Mutations in a nanobody directed at an Aeromonas helix-turn-helix protein

The surface covered by the nanobody consisted of a largely hydrophobic helix face and neighboring loops rich in acidic residues. It belonged to a helix-turn-helix domain-containing protein from Aeromonas.

Target sequence: MKEETTMSDEEIYFPNEVIWLQFEQGLSLLAAWRGNRGLSQAELADRLGISLGELVVMEQPDYQLTRQQLALLAEALNIQHEHLTD

Starting nanobody: QVQLQESGGGLVQPGGSLRLSCAASGFTLNDRPSSWVRQAPGEGREWVSYIRGRRSYKYYADSVKGRFTIARDNVKNTLYLLMDSLKSDDTAVYYCARLQPTPTGGGSRRNSTVWGQGTQVTVSS

Predicted structure:
């Protein structure tokens, strides 16, 4: 189920695990959300219809997700666009 | 080298206010996410607030929402946590943390994190 937010675009919900995966484990925001959802890289790549290698690149800390990638990821992870944007 | 220095902690009565500061040196705060985390004795870490990079999207844990405000002053290169309506449950050591970029072209798949030393907040009736 997608979470619906009624908050302004300045404040959005993050599970505590997504935050600590970034800060304590050094994961990119995408990798942290995937971990929170309990998906392996292979499982998420399957959901997206892309290769594992492509997902590994997308999960690099400085990778810039395209608008199309953001939309597909939001659907696959059951989150909002804003949960992955900076 | 890169450093974070917290200040502003102290003893305060319930209902009181404090402003924590976290001064950054060796890097700019505005391009990567930063967070305030607290840890009370015998407890796990609680990520109380988080501010994203350039857009400044903000998050607050339910336990502090409506009472705490995270802010970033890019001129002073300082992160703040404005704490109002303090309760005894807010007693903890408060740390600031900031994601450090990975080296370009390296094999690393991860950020590192710069941590402050912590500042004690005690709310006592």
């Amino acid at each position: 189920m997608k979470e619906e937010t009624t908050m302004s675009d300045e404040e959005i919900y993050f599970p505590n695990e997504v935050i600590w995966l970034q800060f304590e484990q050094g994961l990119s925001l995408l990798a942290a959300w995937r971990g929170n959802r309990g998906l392996s890289q292979a499982e998420l790549a399957d959901r997206l219809g892309i290769s594992l290698g492509e997902l590994v690149v997308m999960e690099q800390p400085d990778y810039q997700l395209t608008r199309q990638q953001l939309a597909l990821l939001a659907e696959a992870l059951n989150i909002q666009h804003e949960h992955l944007t900076d | 080298q890169v450093q974070l220095q917290e200040s502003g902690g102290g003893l305060v009565q319930p209902g009181g206010s404090l402003r924590l500061s976290c001064a950054a040196s060796g890097f700019t705060l505005n391009d990567r996410p930063s967070s305030w985390v607290r840890q009370a004795p015998g407890e796990g870490r609680e990520w109380v607030s988080y501010i994203r990079g350039r857009r400044s999207y903000k998050y607050y844990a339910d336990s502090v929402k409506g009472r705490f405000t995270i802010a970033r002053d890019n001129v002073k290169n300082t992160l703040y946590l404005l704490m109002d309506s303090l309760k005894s449950d807010d007693t903890a050591v408060y740390y600031c943390a900031r994601l450090q970029p990975t080296p370009t072209g390296g094999g690393s798949r991860r950020n590192s994190t710069v941590w402050g030393q912590g500042t004690q907040v005690t709310v006592s009736s």

Residues were numbered sequentially along each chain, not by an antibody convention. Each mutant was made from the template, the best nanobody up to that point. All structures and binding effects came from computation rather than experiment.

1. Ser35Tyr in CDR1 was combined with Tyr59Phe in CDR2. The serine had touched target Phe23, and the tyrosine target Tyr13, Phe14 and Ile19. The pair was predicted to be tolerated, and the template was unchanged. The nanobody shifted, with Tyr35 hydrogen bonding to the target's Ile19 backbone and Phe59 reaching Ile12. Nanobody Trp47 and Tyr50 lost contact with target Phe23, perhaps offsetting the gains.

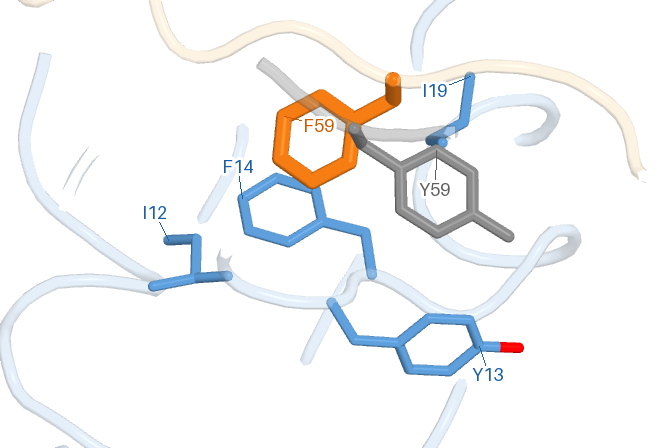
Tyr59Phe is shown with the old side chain gray, the new one orange, and target Ile12, Tyr13, Phe14 and Ile19 blue. In every panel, a dashed line is a polar contact in that particular model; the text goes by what most predictions agree on, which may be fewer bonds.

2. Tyr59Phe alone removed the hydroxyl from the ring lying against target Tyr13, Phe14 and Ile19. It was computed to be neutral and was not retained. Phe59 rested on target Ile12 and Phe14, suggesting that the hydroxyl was dispensable.

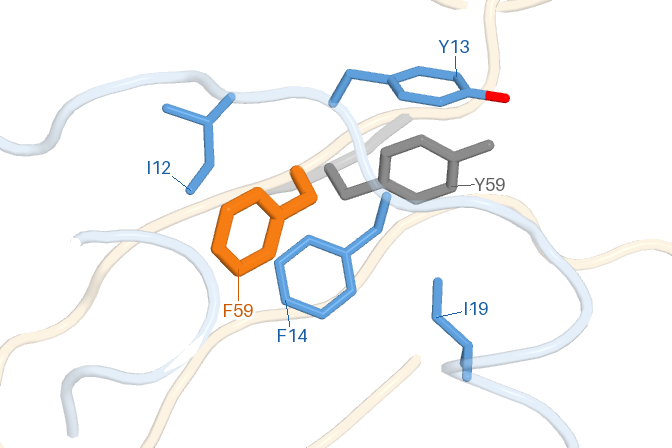
Tyr59Phe appears beside target Ile12, Tyr13, Phe14 and Ile19.

3. Tyr50Trp and Arg52Asp altered CDR2. Tyr50 had contacted target Phe14, Ile19 and Phe23 and hydrogen bonded to Gln22, while Arg52's contacts included a salt bridge to target Asp86. The mutant was predicted to weaken binding and was discarded. It could not be placed reliably, but a larger ring might have crowded the site, and aspartate might have repelled Asp86.

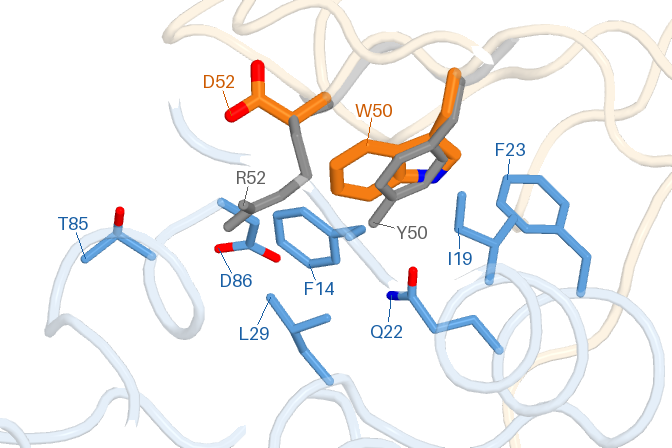
Tyr50Trp and Arg52Asp are shown with target Phe14, Gln22, Phe23 and Asp86.

4. Ser108Gln changed a CDR3 residue with no consistent target contact. It was predicted to be tolerated, leaving the template in place. Glutamine also found no lasting partner, which probably explained the result.

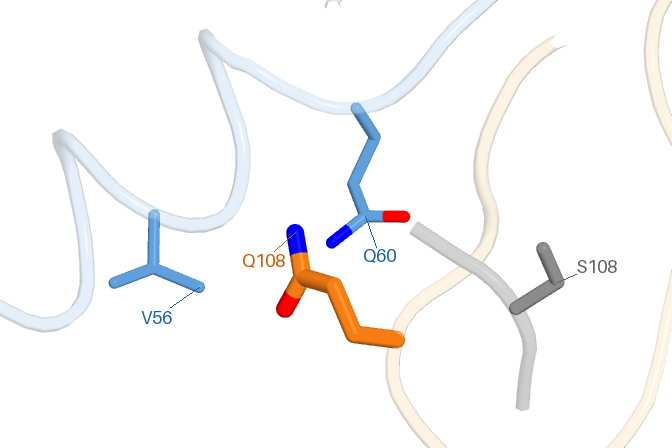
Ser108Gln is drawn with target Val56 and Gln60.

5. Ser35Tyr and the CDR3 mutation Ala97Leu enlarged two residues touching target Phe23. The combination was computed to be unfavorable and was dropped. No dependable complex emerged. Since Tyr35 had been accommodated in mutant 1, crowding by leucine, alone or with tyrosine, seemed likely.

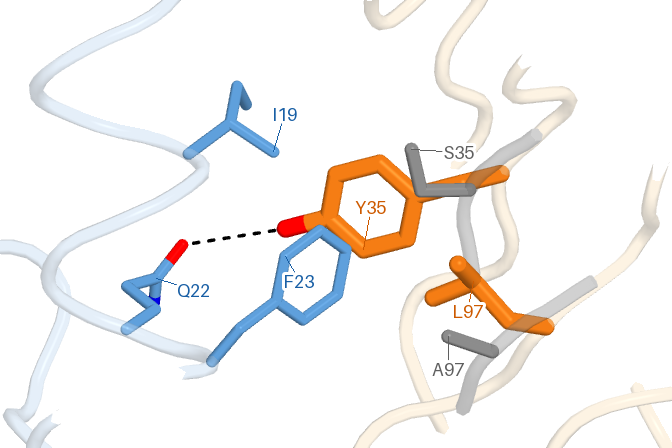
Ser35Tyr and Ala97Leu appear with target Ile19, Gln22 and Phe23.

6. Arg55His replaced a CDR2 arginine that formed a salt bridge with target Asp9 and touched Asp86. Predicted binding was essentially unchanged, and the template stood. Histidine lay against target Thr85 and Asp86, so the salt bridge appeared replaceable.

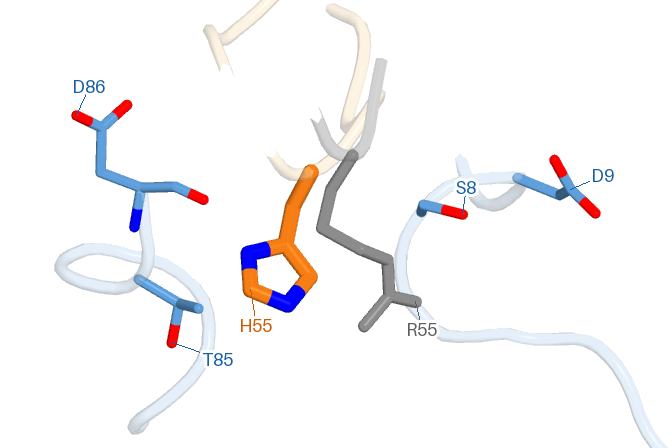
Arg55His is shown among target Ser8, Asp9, Thr85 and Asp86.

7. Tyr50Arg and the CDR3 mutation Leu99Val changed residues that both contacted target Gln22 and Phe23. The mutant was predicted to be severely damaging and was rejected. Its binding geometry was uncertain, but introducing a charge and shortening the leucine plausibly spoiled the hydrophobic fit.

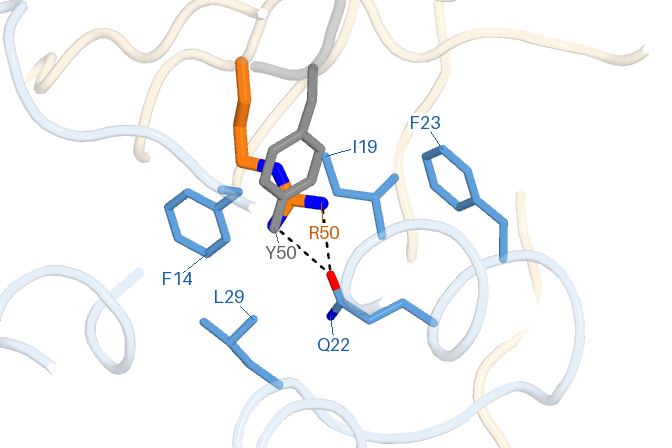
Tyr50Arg is drawn with target Phe14, Ile19, Gln22 and Phe23.

8. Pro101Val replaced a CDR3 proline that had no persistent target contact. It was predicted to strengthen binding, and the mutant became the template. Valine packed against target Pro61, while the backbones of nanobody Arg54 and Arg109 gained hydrogen bonds to target Asp86 and Gln60, respectively. Both the nonpolar contact and release of proline's backbone constraint may have helped.

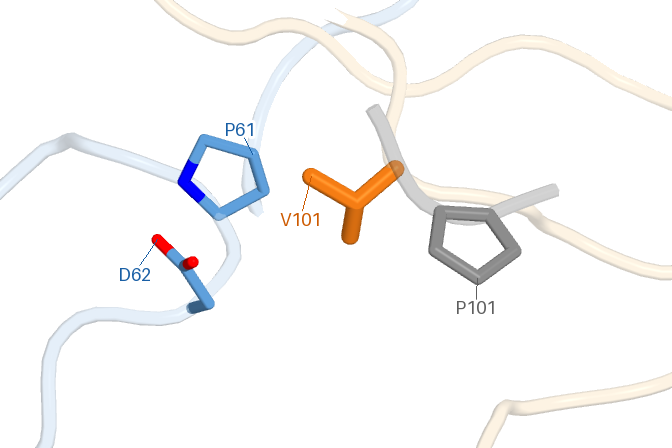
Pro101Val appears beside target Pro61 and Asp62.

9. Thr113Val changed a CDR3 residue that hydrogen bonded to the backbone of target Phe23. It was predicted to be tolerated but was not adopted. The similarly shaped valine leaned on Phe23, apparently compensating for the missing bond.

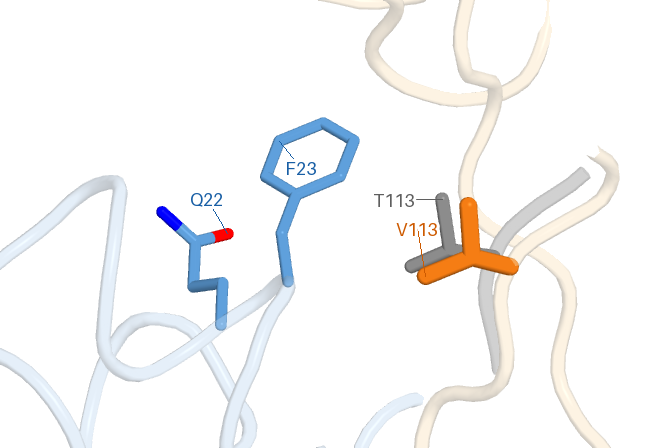
Thr113Val is shown with target Gln22 and Phe23.

10. Pro33Ala in CDR1 accompanied Arg52Asn. The proline had grazed target Phe23, while the arginine touched target Phe14 and Asp86 and hydrogen bonded to the backbones of Glu82, His83 and Thr85. The pair was predicted to be advantageous and was carried forward. Ala33 remained peripheral, Asn52 kept the bond to Thr85, and nanobody Arg55 and Tyr57 settled against that target residue. A compact side chain may have let CDR2 fit better, although neither mutation was tested alone.

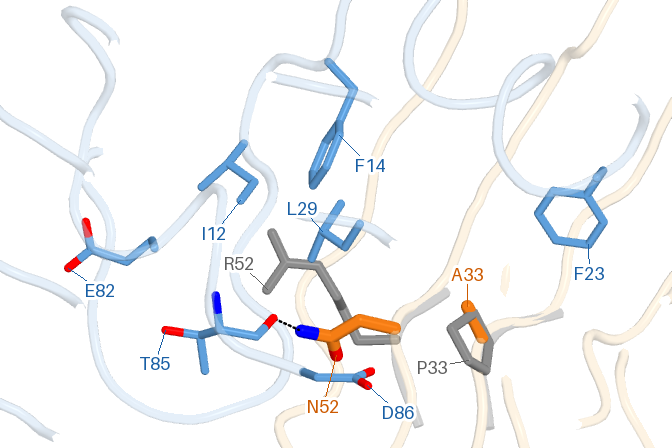
Arg52Asn and Pro33Ala appear with target Phe14, Phe23, Thr85 and Asp86.

11. Tyr59Arg and Thr113Asp replaced a ring touching target Tyr13, Phe14 and Ile19 and a hydroxyl bonded to the target's Phe23 backbone. They were predicted to diminish binding greatly and were discarded. The model gave no trustworthy arrangement. Both positions had accepted nonpolar residues, suggesting that charge was poorly suited to one or both.

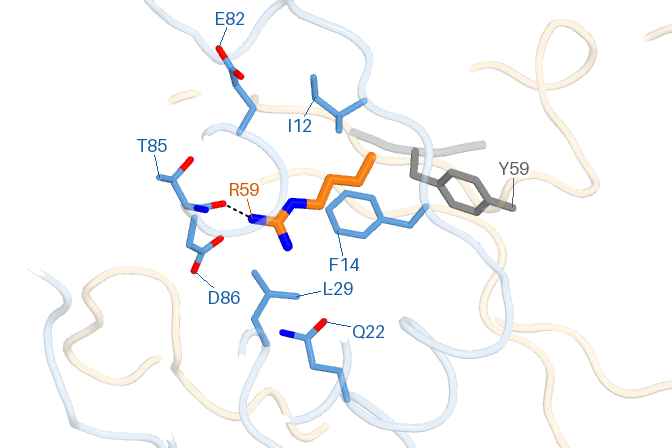
Tyr59Arg is drawn with target Ile12, Phe14, Gln22 and Asp86.

12. Asp31Gly in CDR1 was paired with Arg109Thr in CDR3. The aspartate had lacked a regular target partner, whereas the arginine lay along target Gln60, Pro61 and Asp62, forming a salt bridge with Asp62. The mutant was predicted to boost binding and became the template. Thr109 touched Pro61 and hydrogen bonded to Asp62, while nanobody Arg32 and Asn111 gained contacts with Pro61. A closer loop fit or removal of negative charge near an acidic target could have contributed.

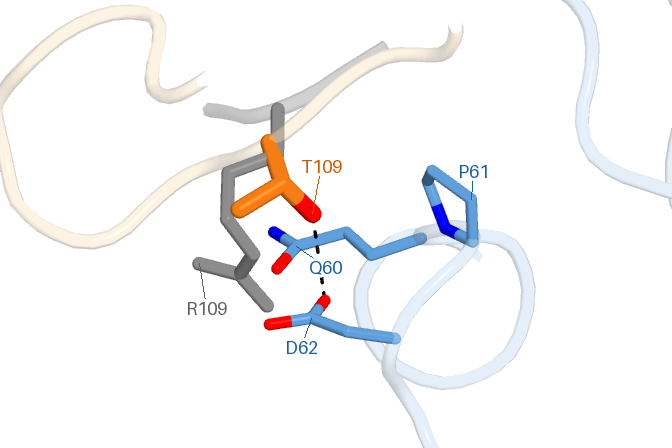
Arg109Thr appears alongside target Gln60, Pro61 and Asp62.

13. Ser34Thr altered a CDR1 residue that brushed target Phe23, and Thr102Val a CDR3 residue without stable target contact. The pair was computed to be neutral and was not kept. Both positions stayed peripheral. Nanobody Arg32 lost its hydrogen bond to the target's Pro61 backbone, suggesting that this bond mattered little.

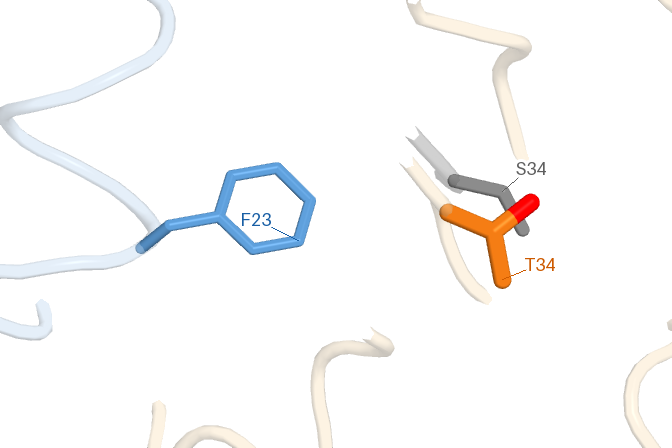
Ser34Thr is shown with target Phe23.

14. Tyr50Lys and Ser56Asn changed CDR2, where the tyrosine contacted target Phe14, Ile19, Gln22 and Phe23 and the serine scarcely reached target Glu10. The mutant was computed to be highly unfavorable and was rejected. Lys50 kept the hydrogen bond to Gln22 but lost Ile19, Asn56 skimmed the target's N-terminal segment, and nanobody Trp47 lost target Glu24. Lysine was probably a poor substitute for a ring in hydrophobic surroundings, though its effect was not isolated.

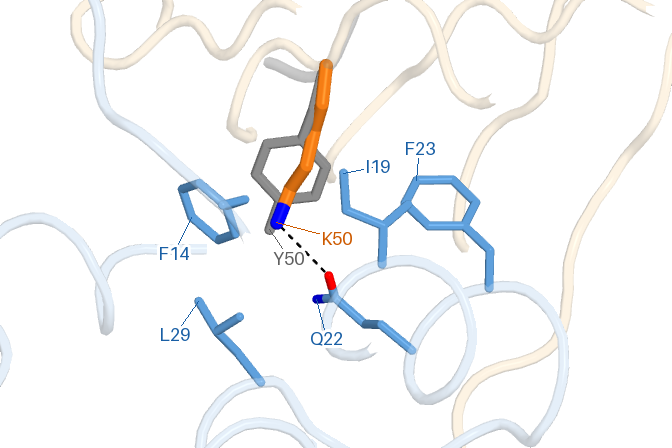
Tyr50Lys is drawn among target Phe14, Ile19, Gln22 and Phe23.

15. Asn52Ser was combined with the reversion Val101Pro. The asparagine had contacted target Thr85 and Asp86, and the valine target Pro61 and Asp62. The pair was predicted to weaken binding, so the template was retained. Ser52 lost the hydrogen bond to the Thr85 backbone, and Pro101 touched only Pro61. Mutant 8 pointed to a cost from proline, and serine may have added to it.

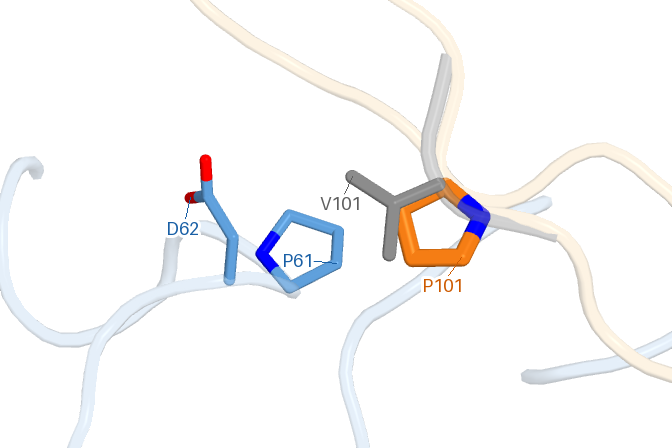
Val101Pro is shown beside target Pro61 and Asp62.

16. Val101His and Ser108Thr replaced the valine resting on target Pro61 and Asp62 and a serine that now hydrogen bonded to target Gln60. They were predicted to be damaging and were dropped. His101 kept both contacts and bonded to the Pro61 backbone, but Thr108 only touched Gln60, and nanobody Thr109 lost Pro61. Histidine's bulk or the missing serine bond may have outweighed the gain.

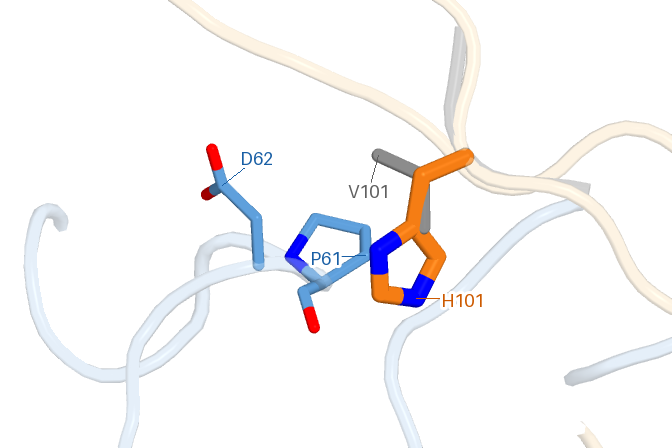
Val101His appears with target Pro61 and Asp62.

17. Ala33Lys and Tyr50Met changed an alanine lightly touching target Phe23 and Asp86 and the tyrosine bonded to target Gln22. The mutant was predicted to diminish binding sharply and was discarded. Lys33 formed a salt bridge with Asp86. Met50 preserved the hydrophobic contacts but not the hydrogen bond, and nanobody Trp47 lost target Trp20. Removal of the phenolic ring seemed a likely cause, although crowding by lysine remained possible.

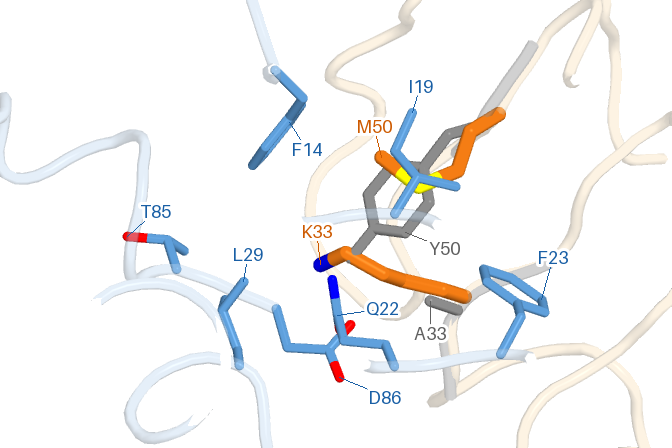
Tyr50Met and Ala33Lys are shown with target Phe14, Ile19, Gln22, Phe23 and Asp86.

The best design was mutant 12, carrying Asp31Gly, Pro33Ala, Arg52Asn, Pro101Val and Arg109Thr. Its interface was modelled with confidence, and it was computed to be far more favorable than the starting nanobody.

Final nanobody: QVQLQESGGGLVQPGGSLRLSCAASGFTLNGRASSWVRQAPGEGREWVSYINGRRSYKYYADSVKGRFTIARDNVKNTLYLLMDSLKSDDTAVYYCARLQVTPTGGGSTRNSTVWGQGTQVTVSS

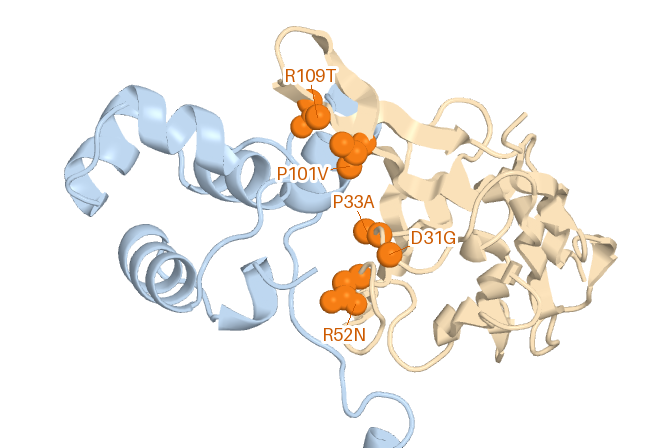
The final complex shows the target in pale blue and the nanobody in pale orange, with mutated side chains as orange spheres.

The predictions favored a binder that covered the target's hydrophobic patch, around Phe14, Ile19 and Phe23, with nanobody Trp47, Tyr50, Leu99, a small residue at 97 and an aromatic ring at 59. Tyr50 supplied both packing and a hydrogen bond, and every mutant lacking it fared worse, although each carried a second mutation.

At the edges, the predictions favored compact nanobody side chains: Asn52 against target Thr85 and Asp86, and Val101 and Thr109 against target Pro61 and Asp62. Only the valine's benefit was isolated. Despite the target's acidity, several salt bridges appeared replaceable. The changes to avoid, as inferred from paired mutations, were charges at nanobody positions 50, 59 and 113, added bulk at 35 and 97 together, and proline or histidine at 101.